Scientist: The target is a DUF1440 domain-containing protein from the Terrabacteria group: MIGTMIRGAAAGGVATWVMDALTTGLMADQSKVEAAREKAAQPHGKSSVDNFIDLVSEQLAWTPDADQRAKLQQGIHYGLGVMPGAFYALLRNRIPFLGAGNGLVYGFLLWAINDEYLATRLGIAGPVDAYPTETHLRGLAGHIALGITTDTALDLLRA

The starting nanobody, numbered sequentially along its chain, is: EVQLVESGGGLVQPGGSLRLSCAASGFFFSFYKMYWVRQAPGKGLEWVSEISGRRGDAKYPDSVKGRFTISRDNAKNTLYLQMNSLRPEDTAVYYCAKGGGHYHKNAIDYRGQGTLVTVSS

Structure prediction before any mutation:
């Protein structure tokens, strides 16, 4: 059990790096119009991770400095791939359809729940329809890559 | 690991020019927006310029527009700031900074140690 979860965490970490590279590379070609619309949709002009840090820091009566904030950004970002990856490693062969599509279903579910539902529900992202379609597709493509990479890495690690 | 190493700072007279360089390593340089920010003595960080990854689209605040030019060489992983018509109020430590990815693109992930620019007669 613990060995399988460690392999899932490692797979999730690699997959998060792949997702980040893909989405950031796609964003590098973003048009000026698309970028302006995306920024206008973001609460306080900030990313969902930054808004989440603000939300939690306020509740804990804590003000992170610039270095702490940078570490929190990376920790939260990778935690969203690493933590589910550990549980996916345990569950992909036990829950029907979870492992379907070589991780495609898993990636889609992470995107739908985290990016398209919870972020807006928590107020750390703006309304879904305020964002350009390109932003949604970029996030979806990244999470599909994350899911497939997680599943493939687990196969290579014999988990 | 991300490394950003600034160079080119120094003492210059008002009206003079300097060119700052920043050598970047440890990430896919062309994917990320890059920034120059500065900190004058006793002041907070001030945004000076930004340049998008592959398109090279630059933005400037009114305080430096027309005097400063940001550029990048993605083949050499190097960011530049050409500063012309320098004024005493441009005196500051200048930092090269890397922007975030898709989920935190409006945040600075890393910055260098800085290079001091002093504009004084």
């Amino acid at each position: 059990m613990i060995g399988t979860m460690i392999r899932g965490a490692a797979a999730g970490g690699v997959a998060t790096w792949v997702m980040d590279a893909l989405t950031t590379g796609l964003m590098a070609d973003q048009s000026k119009v698309e970028a302006a619309r995306e920024k206008a949709a973001q609460p306080h002009g900030k990313s969902s991770v930054d808004n989440f840090i603000d939300l939690v820091s306020e509740q804990l009566a804590w003000t992170p400095d610039a270095d702490q904030r940078a570490k929190l950004q990376q920790g939260i970002h990778y935690g969203l791939g690493v933590m589910p990856g550990a549980f996916y490693a345990l569950l992909r062969n036990r829950i029907p359809f979870l492992g379907a599509g070589n991780g495609l279903v898993y990636g889609f579910l992470l995107w739908a729940i985290n990016d398209e539902y919870l972020a807006t529900r928590l107020g750390i992202a703006g309304p879904v329809d305020a964002y350009p379609t390109e932003t949604h597709l970029r996030g979806l493509a990244g999470h599909i890559a994350l899911g497939i990479t997680t599943d493939t890495a687990l196969d290579l690690l014999r988990a | 690991e991300v490394q950003l190493v600034e160079s080119g700072g120094g003492l210059v007279q008002p009206g003079g020019s300097l060119r700052l360089s920043c050598a970047a390593s440890g990430f896919f340089f062309s994917f990320y927006k890059m920034y120059w920010v500065r900190q004058a003595p006793g002041k907070g960080l001030e945004w000076v310029s930004e340049i998008s990854g592959r398109r090279g689209d630059a933005k400037y605040p009114d305080s430096v527009k027309g005097r400063f030019t940001i550029s990048r060489d993605n083949a050499k992983n190097t960011l530049y700031l050409q500063m012309n018509s320098l004024r005493p109020e441009d005196t500051a430590v200048y930092y090269c900074a890397k922007g975030g990815g898709h989920y935190h693109k409006n945040a600075i992930d890393y910055r260098g140690q800085g290079t001091l620019v002093t504009v004084s007669s």

All structures here are modeled, so every effect on binding is a prediction, not a measurement.

What does F31Y+Y103H do in the binder's CDR1 and CDR3?

Colleague: The starting design has no reliable pose, so neither original residue has contacts to assign. The pair comes out behind in the prediction. It also lacks a clear pose, leaving the loss unexplained.

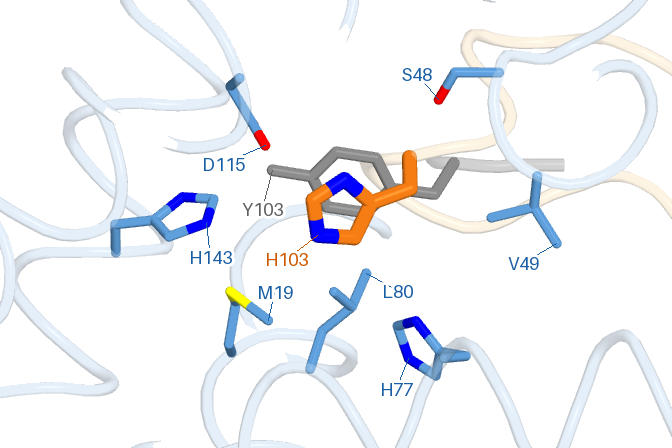
Y103H, with the old side chain gray, the new one orange, and target residues including M19, H77 and H143 blue. Dashes in these pictures mark polar contacts in a single prediction; a bond that most other predictions lack is treated as absent in the text.

Scientist: What about K33R in CDR1?

Colleague: K33 likewise has no defined contacts. Arginine brings a large predicted gain, and this variant becomes the parent. The binder now adopts a definite pose, although R33 makes no consistent target contact that would explain why.

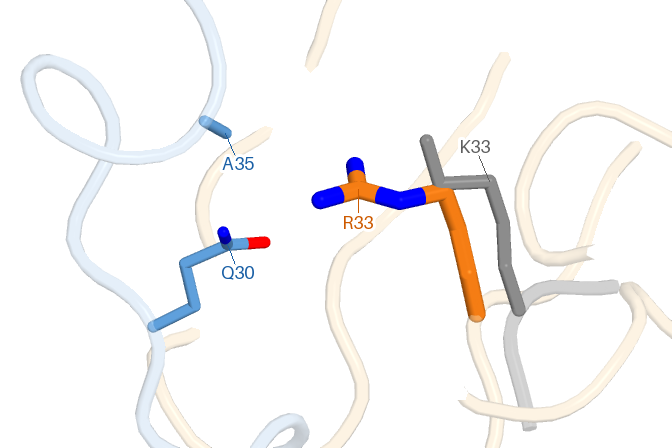
K33R with target Q30 and A35.

Scientist: And Y103L on that parent?

Colleague: Binder Y103 rests against target M19, H77 and H143, hydrogen-bonding to H143 and, through its backbone, to S47. With leucine, the design is predicted to bind much more weakly. Its pose becomes uncertain, perhaps because leucine cannot replace the broad ring.

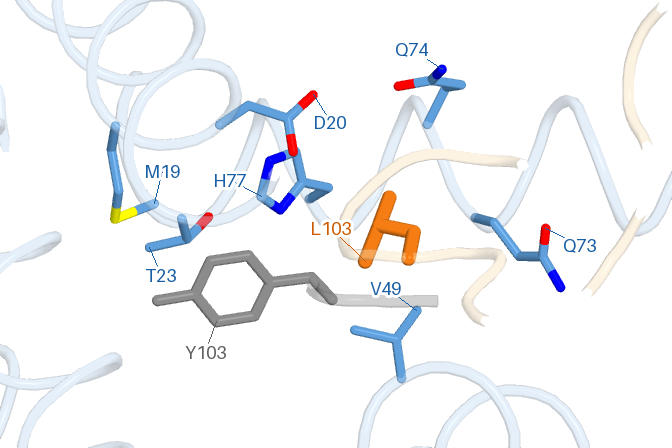
Y103L with target residues including M19, V49 and H77.

Scientist: How does Y32S fare in CDR1?

Colleague: Binder Y32 lies against target T24. Serine is expected to reduce affinity sharply. No dependable pose remains, suggesting that this helix contact needs a larger side chain.

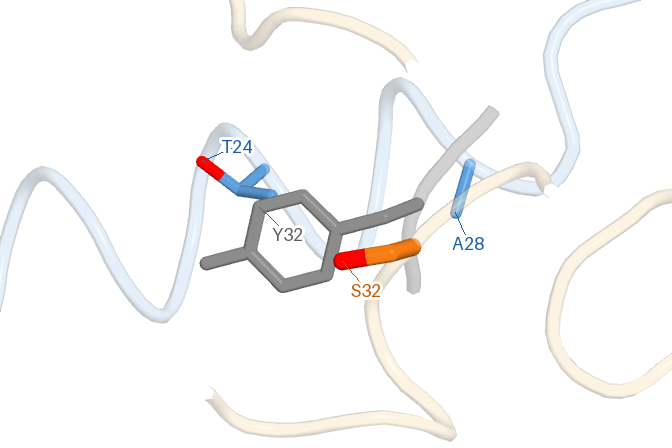
Y32S with target T24 and A28.

Scientist: What happens with Y103T?

Colleague: This replaces the ring beside target M19, H77 and H143, and the predicted loss is large. The binder has no settled placement. Threonine keeps a hydroxyl but is probably too short to span that surface.

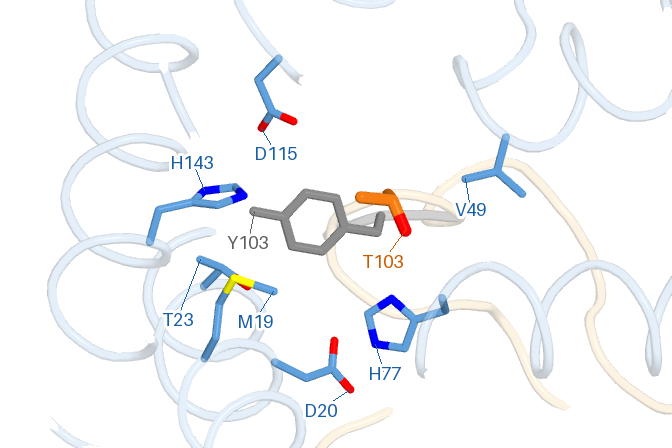
Y103T with target residues including M19, H77 and H143.

Scientist: What does R55Y do in CDR2?

Colleague: Binder R55 runs along target D29, Q30 and S31. The variant comes out far behind in the prediction, with no clear pose. A flexible, positive side chain may suit this polar, partly acidic stretch better than a rigid ring.

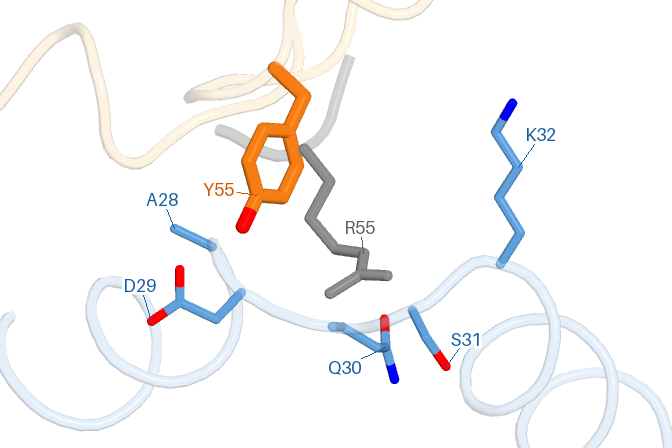
R55Y with target residues A28 through K32.

Scientist: And R33E?

Colleague: The parent's R33 has no regular partner on the target. Even so, the glutamate variant is predicted to bind far worse and loses its defined pose. Charge reversal could disturb the binder's loops or the wider electrostatics, but the contacts offer no answer.

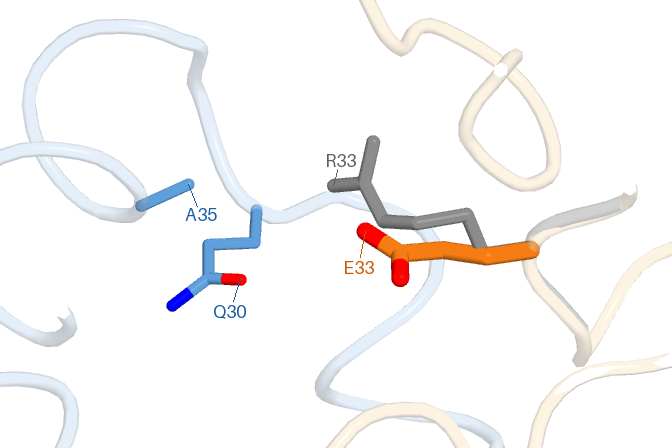
R33E overlaid on the parent's pose, with target Q30 and A35.

Scientist: What about S30R+R55A, spanning CDR1 and CDR2?

Colleague: Binder S30 only grazes target A28, while R55 lies along target D29 through S31. Together the substitutions give a large predicted loss and an uncertain pose. Removing the long side chain at 55 may matter, but the two effects cannot be separated.

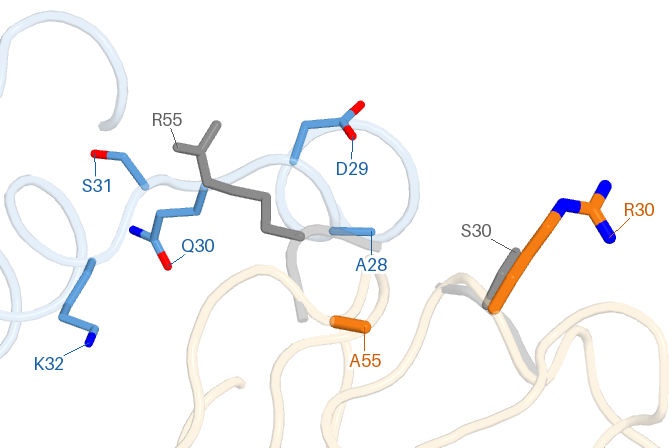
S30R+R55A overlaid on the parent's pose, with target A28 through K32.

Scientist: How does Y103I compare with the parent?

Colleague: The tyrosine, again, meets target M19, S47, H77 and H143. Isoleucine is expected to reduce affinity. A pose survives, but I103 touches only H77. Binder H102 gains contact with target M27 while losing its packing and hydrogen bond with R138, and binder N106 loses its hydrogen bond to target Q42. The ring may therefore help position the rest of CDR3.

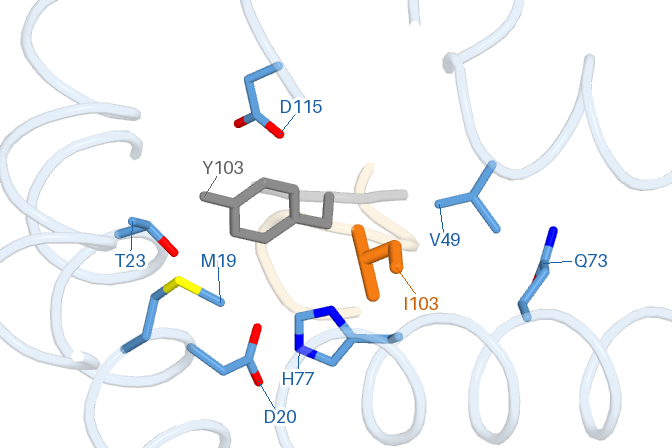
Y103I with target residues including M19, V49 and H77.

Scientist: And R55S+Y103H?

Colleague: Binder R55 contacts target D29 through S31, and Y103 contacts the patch around target H77. This combination is predicted to bind much more weakly, and it cannot be placed reliably. Smaller side chains may weaken both patches, though neither substitution can be singled out.

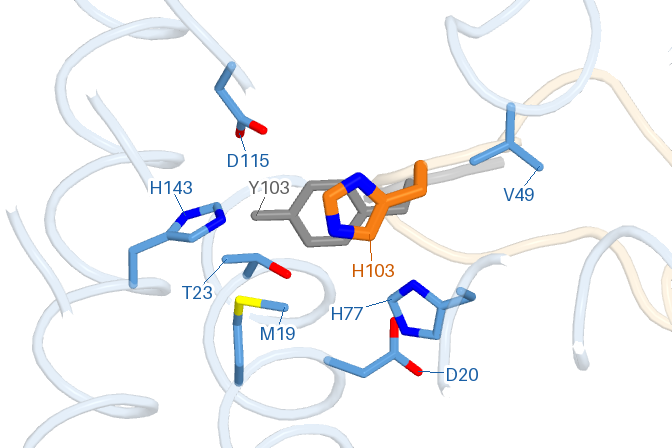
Y103H with target residues including M19, H77 and H143.

Scientist: What does S30L do alone?

Colleague: Binder S30 makes just a glancing contact with target A28. Leucine comes out far behind in the prediction, leaving no clear pose. That contact hardly explains it, though CDR1 may tolerate bulk poorly here.

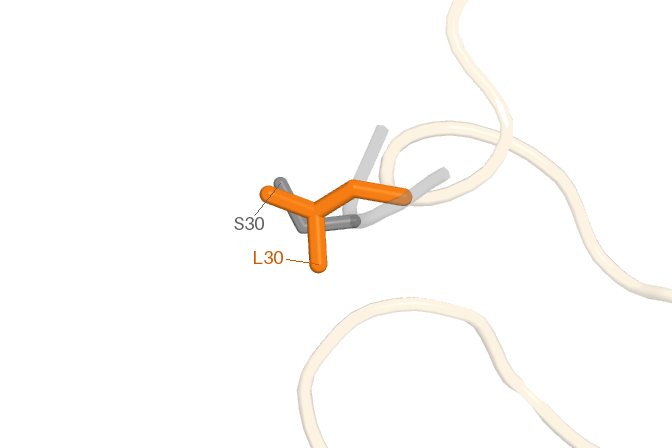
S30L, with no target residue near enough to draw.

Scientist: What about R54V in CDR2?

Colleague: Binder R54 forms a salt bridge with target D29, hydrogen-bonds to the G25 backbone, and both touches A28 and shares a backbone hydrogen bond with it. Valine brings a large predicted loss. The pose is no longer defined, plausibly because valine lacks arginine's reach and charge.

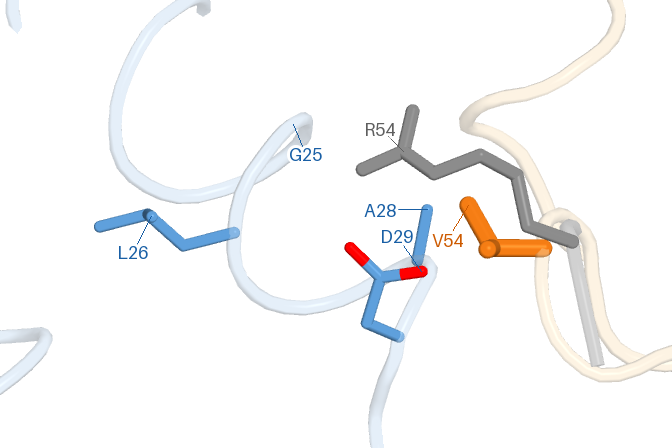
R54V overlaid on the parent's pose, with target G25, L26, A28 and D29.

Scientist: And D57W in the same loop?

Colleague: Binder D57 sits against target K32. Tryptophan is expected to enhance affinity greatly, and it joins K33R in the parent. W57 spreads over target S31, K32 and A35 and hydrogen-bonds to the Q30 backbone. Its indole offers both a broad face and a hydrogen-bond donor, which probably seats the neighboring residues better too. Binder R33 now hydrogen-bonds to target Q30, R54 adds packing against target D29, and R55 pairs backbones with target A28.

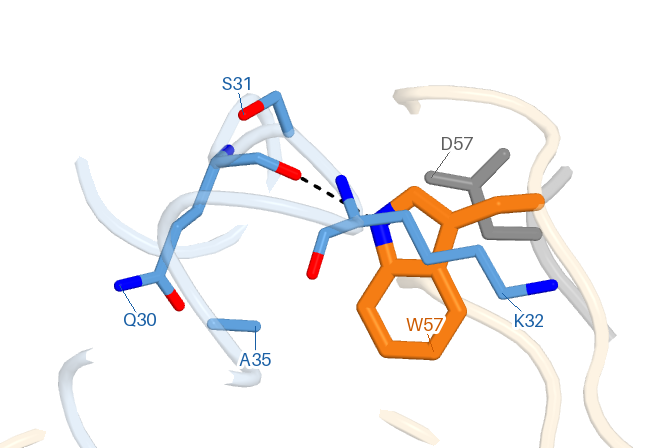
D57W with target Q30, S31, K32 and A35.

Scientist: What happens with G101K+Y103F in CDR3?

Colleague: Binder G101 only brushes target T24 and M27. In this parent, Y103 touches target M19 and H77, with a backbone hydrogen bond to S47. The variant is predicted to bind more tightly, so both substitutions carry forward.

K101 lies against target D20 and forms a salt bridge with it. F103 keeps the S47 bond and nestles against target V49, Q73 and H77. Binder H102 gains packing with target T24 and M27, while binder H104 loses contact with target Q73. The added charge pair and the ring's new fit may both help, but neither is isolated.

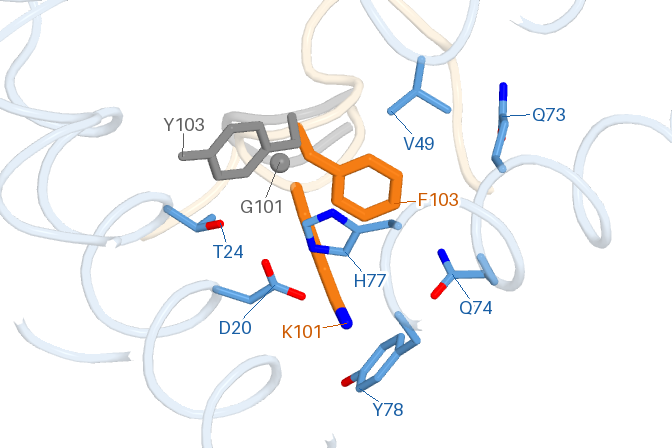
G101K+Y103F with target residues including D20, V49, Q73 and H77.

Scientist: How about A58P in CDR2?

Colleague: The backbone of binder A58 hydrogen-bonds to target K32. Proline comes out far behind in the prediction. That bond persists, but binder R54, R55 and F103 lose packing against target D29, Q30 and V49, respectively. Proline's constrained backbone may shift how the binder sits.

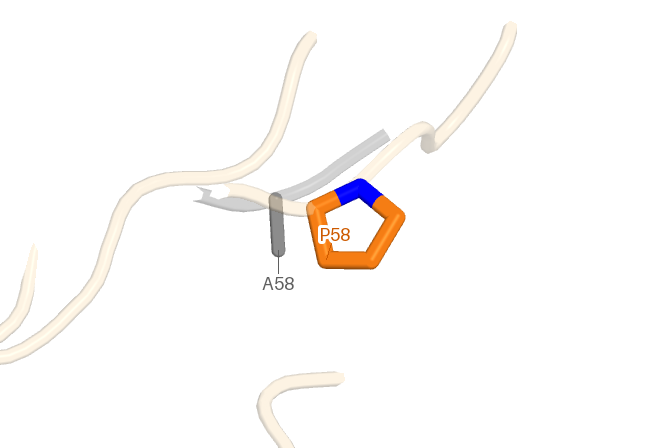
A58P, with no target residue close enough to show.

Scientist: And R54L?

Colleague: Binder R54 still engages target G25 and A28 and forms the salt bridge with D29. The leucine variant is predicted to bind far worse, without a reliable pose. As with valine, a hydrophobic side chain seems unable to replace those polar interactions.

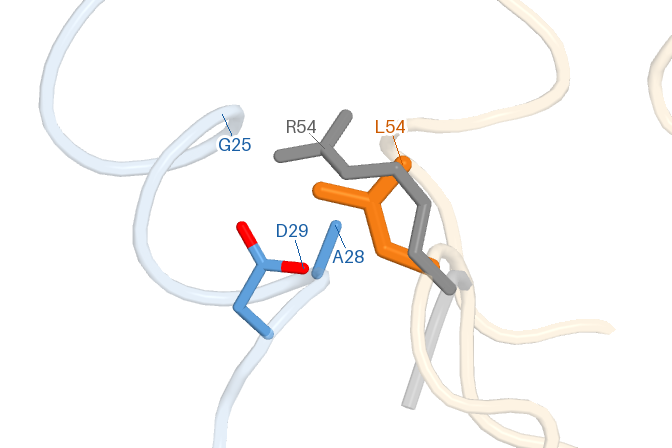
R54L overlaid on the parent's pose, with target G25, A28 and D29.

Scientist: What does R33P+K105F do?

Colleague: Binder R33 hydrogen-bonds to target Q30. K105, in CDR3, touches target M27 and forms a salt bridge with E38, though it lies near the target's positive R138. The pair is expected to reduce affinity sharply, and no clear pose remains. Lost polar contacts or a distorted CDR1 may outweigh any relief of repulsion, but each substitution's share is unknown.

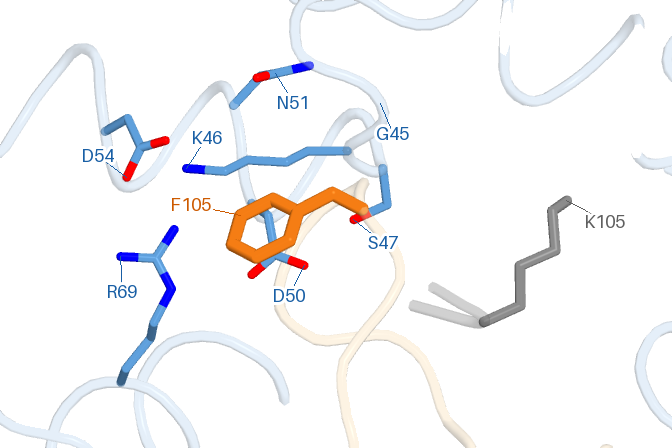
K105F overlaid on the parent's pose, with target residues including G45, S47 and D50.

Scientist: Which design is best overall?

Colleague: K33R+D57W+G101K+Y103F is predicted to bind far better than the start, with a confidently modeled interface. Its sequence is: EVQLVESGGGLVQPGGSLRLSCAASGFFFSFYRMYWVRQAPGKGLEWVSEISGRRGWAKYPDSVKGRFTISRDNAKNTLYLQMNSLRPEDTAVYYCAKGGKHFHKNAIDYRGQGTLVTVSS

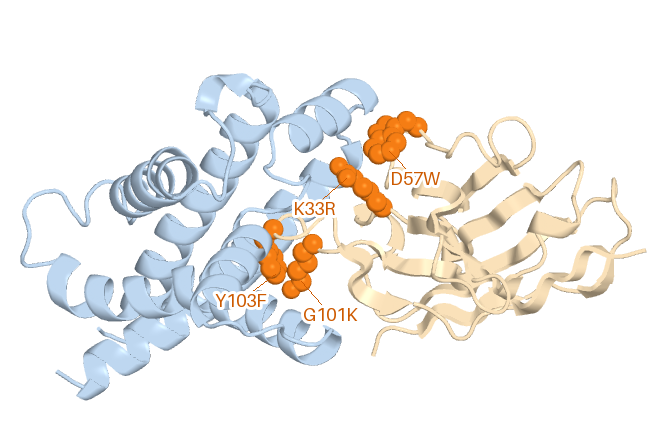
The final complex, with the target pale blue, the binder pale orange, and side chains that differ from the start as orange spheres.

Scientist: So what does this target want from a binder?

Colleague: The predictions favor a CDR2 that grips the target between G25 and A35. That means arginines at 54 and 55 beside target D29, and a broad tryptophan at 57 over target S31, K32 and A35. In CDR1, they favor a small serine at 30, arginine at 33, and keeping the aromatic F31 and Y32 against target T24.

In CDR3, they favor lysine at 101, facing target D20, in combination with phenylalanine at 103. A six-membered aromatic ring beside target H77 seems to matter more than a hydroxyl. Binder H102, K105 and N106 complete the modeled interface at target R138, E38 and Q42, respectively, although none is varied alone.

The predictions argue against aliphatic residues at 54 or 103, threonine at 103, a small residue at 32, tyrosine at 55, bulk at 30, negative charge at 33 and proline at 58.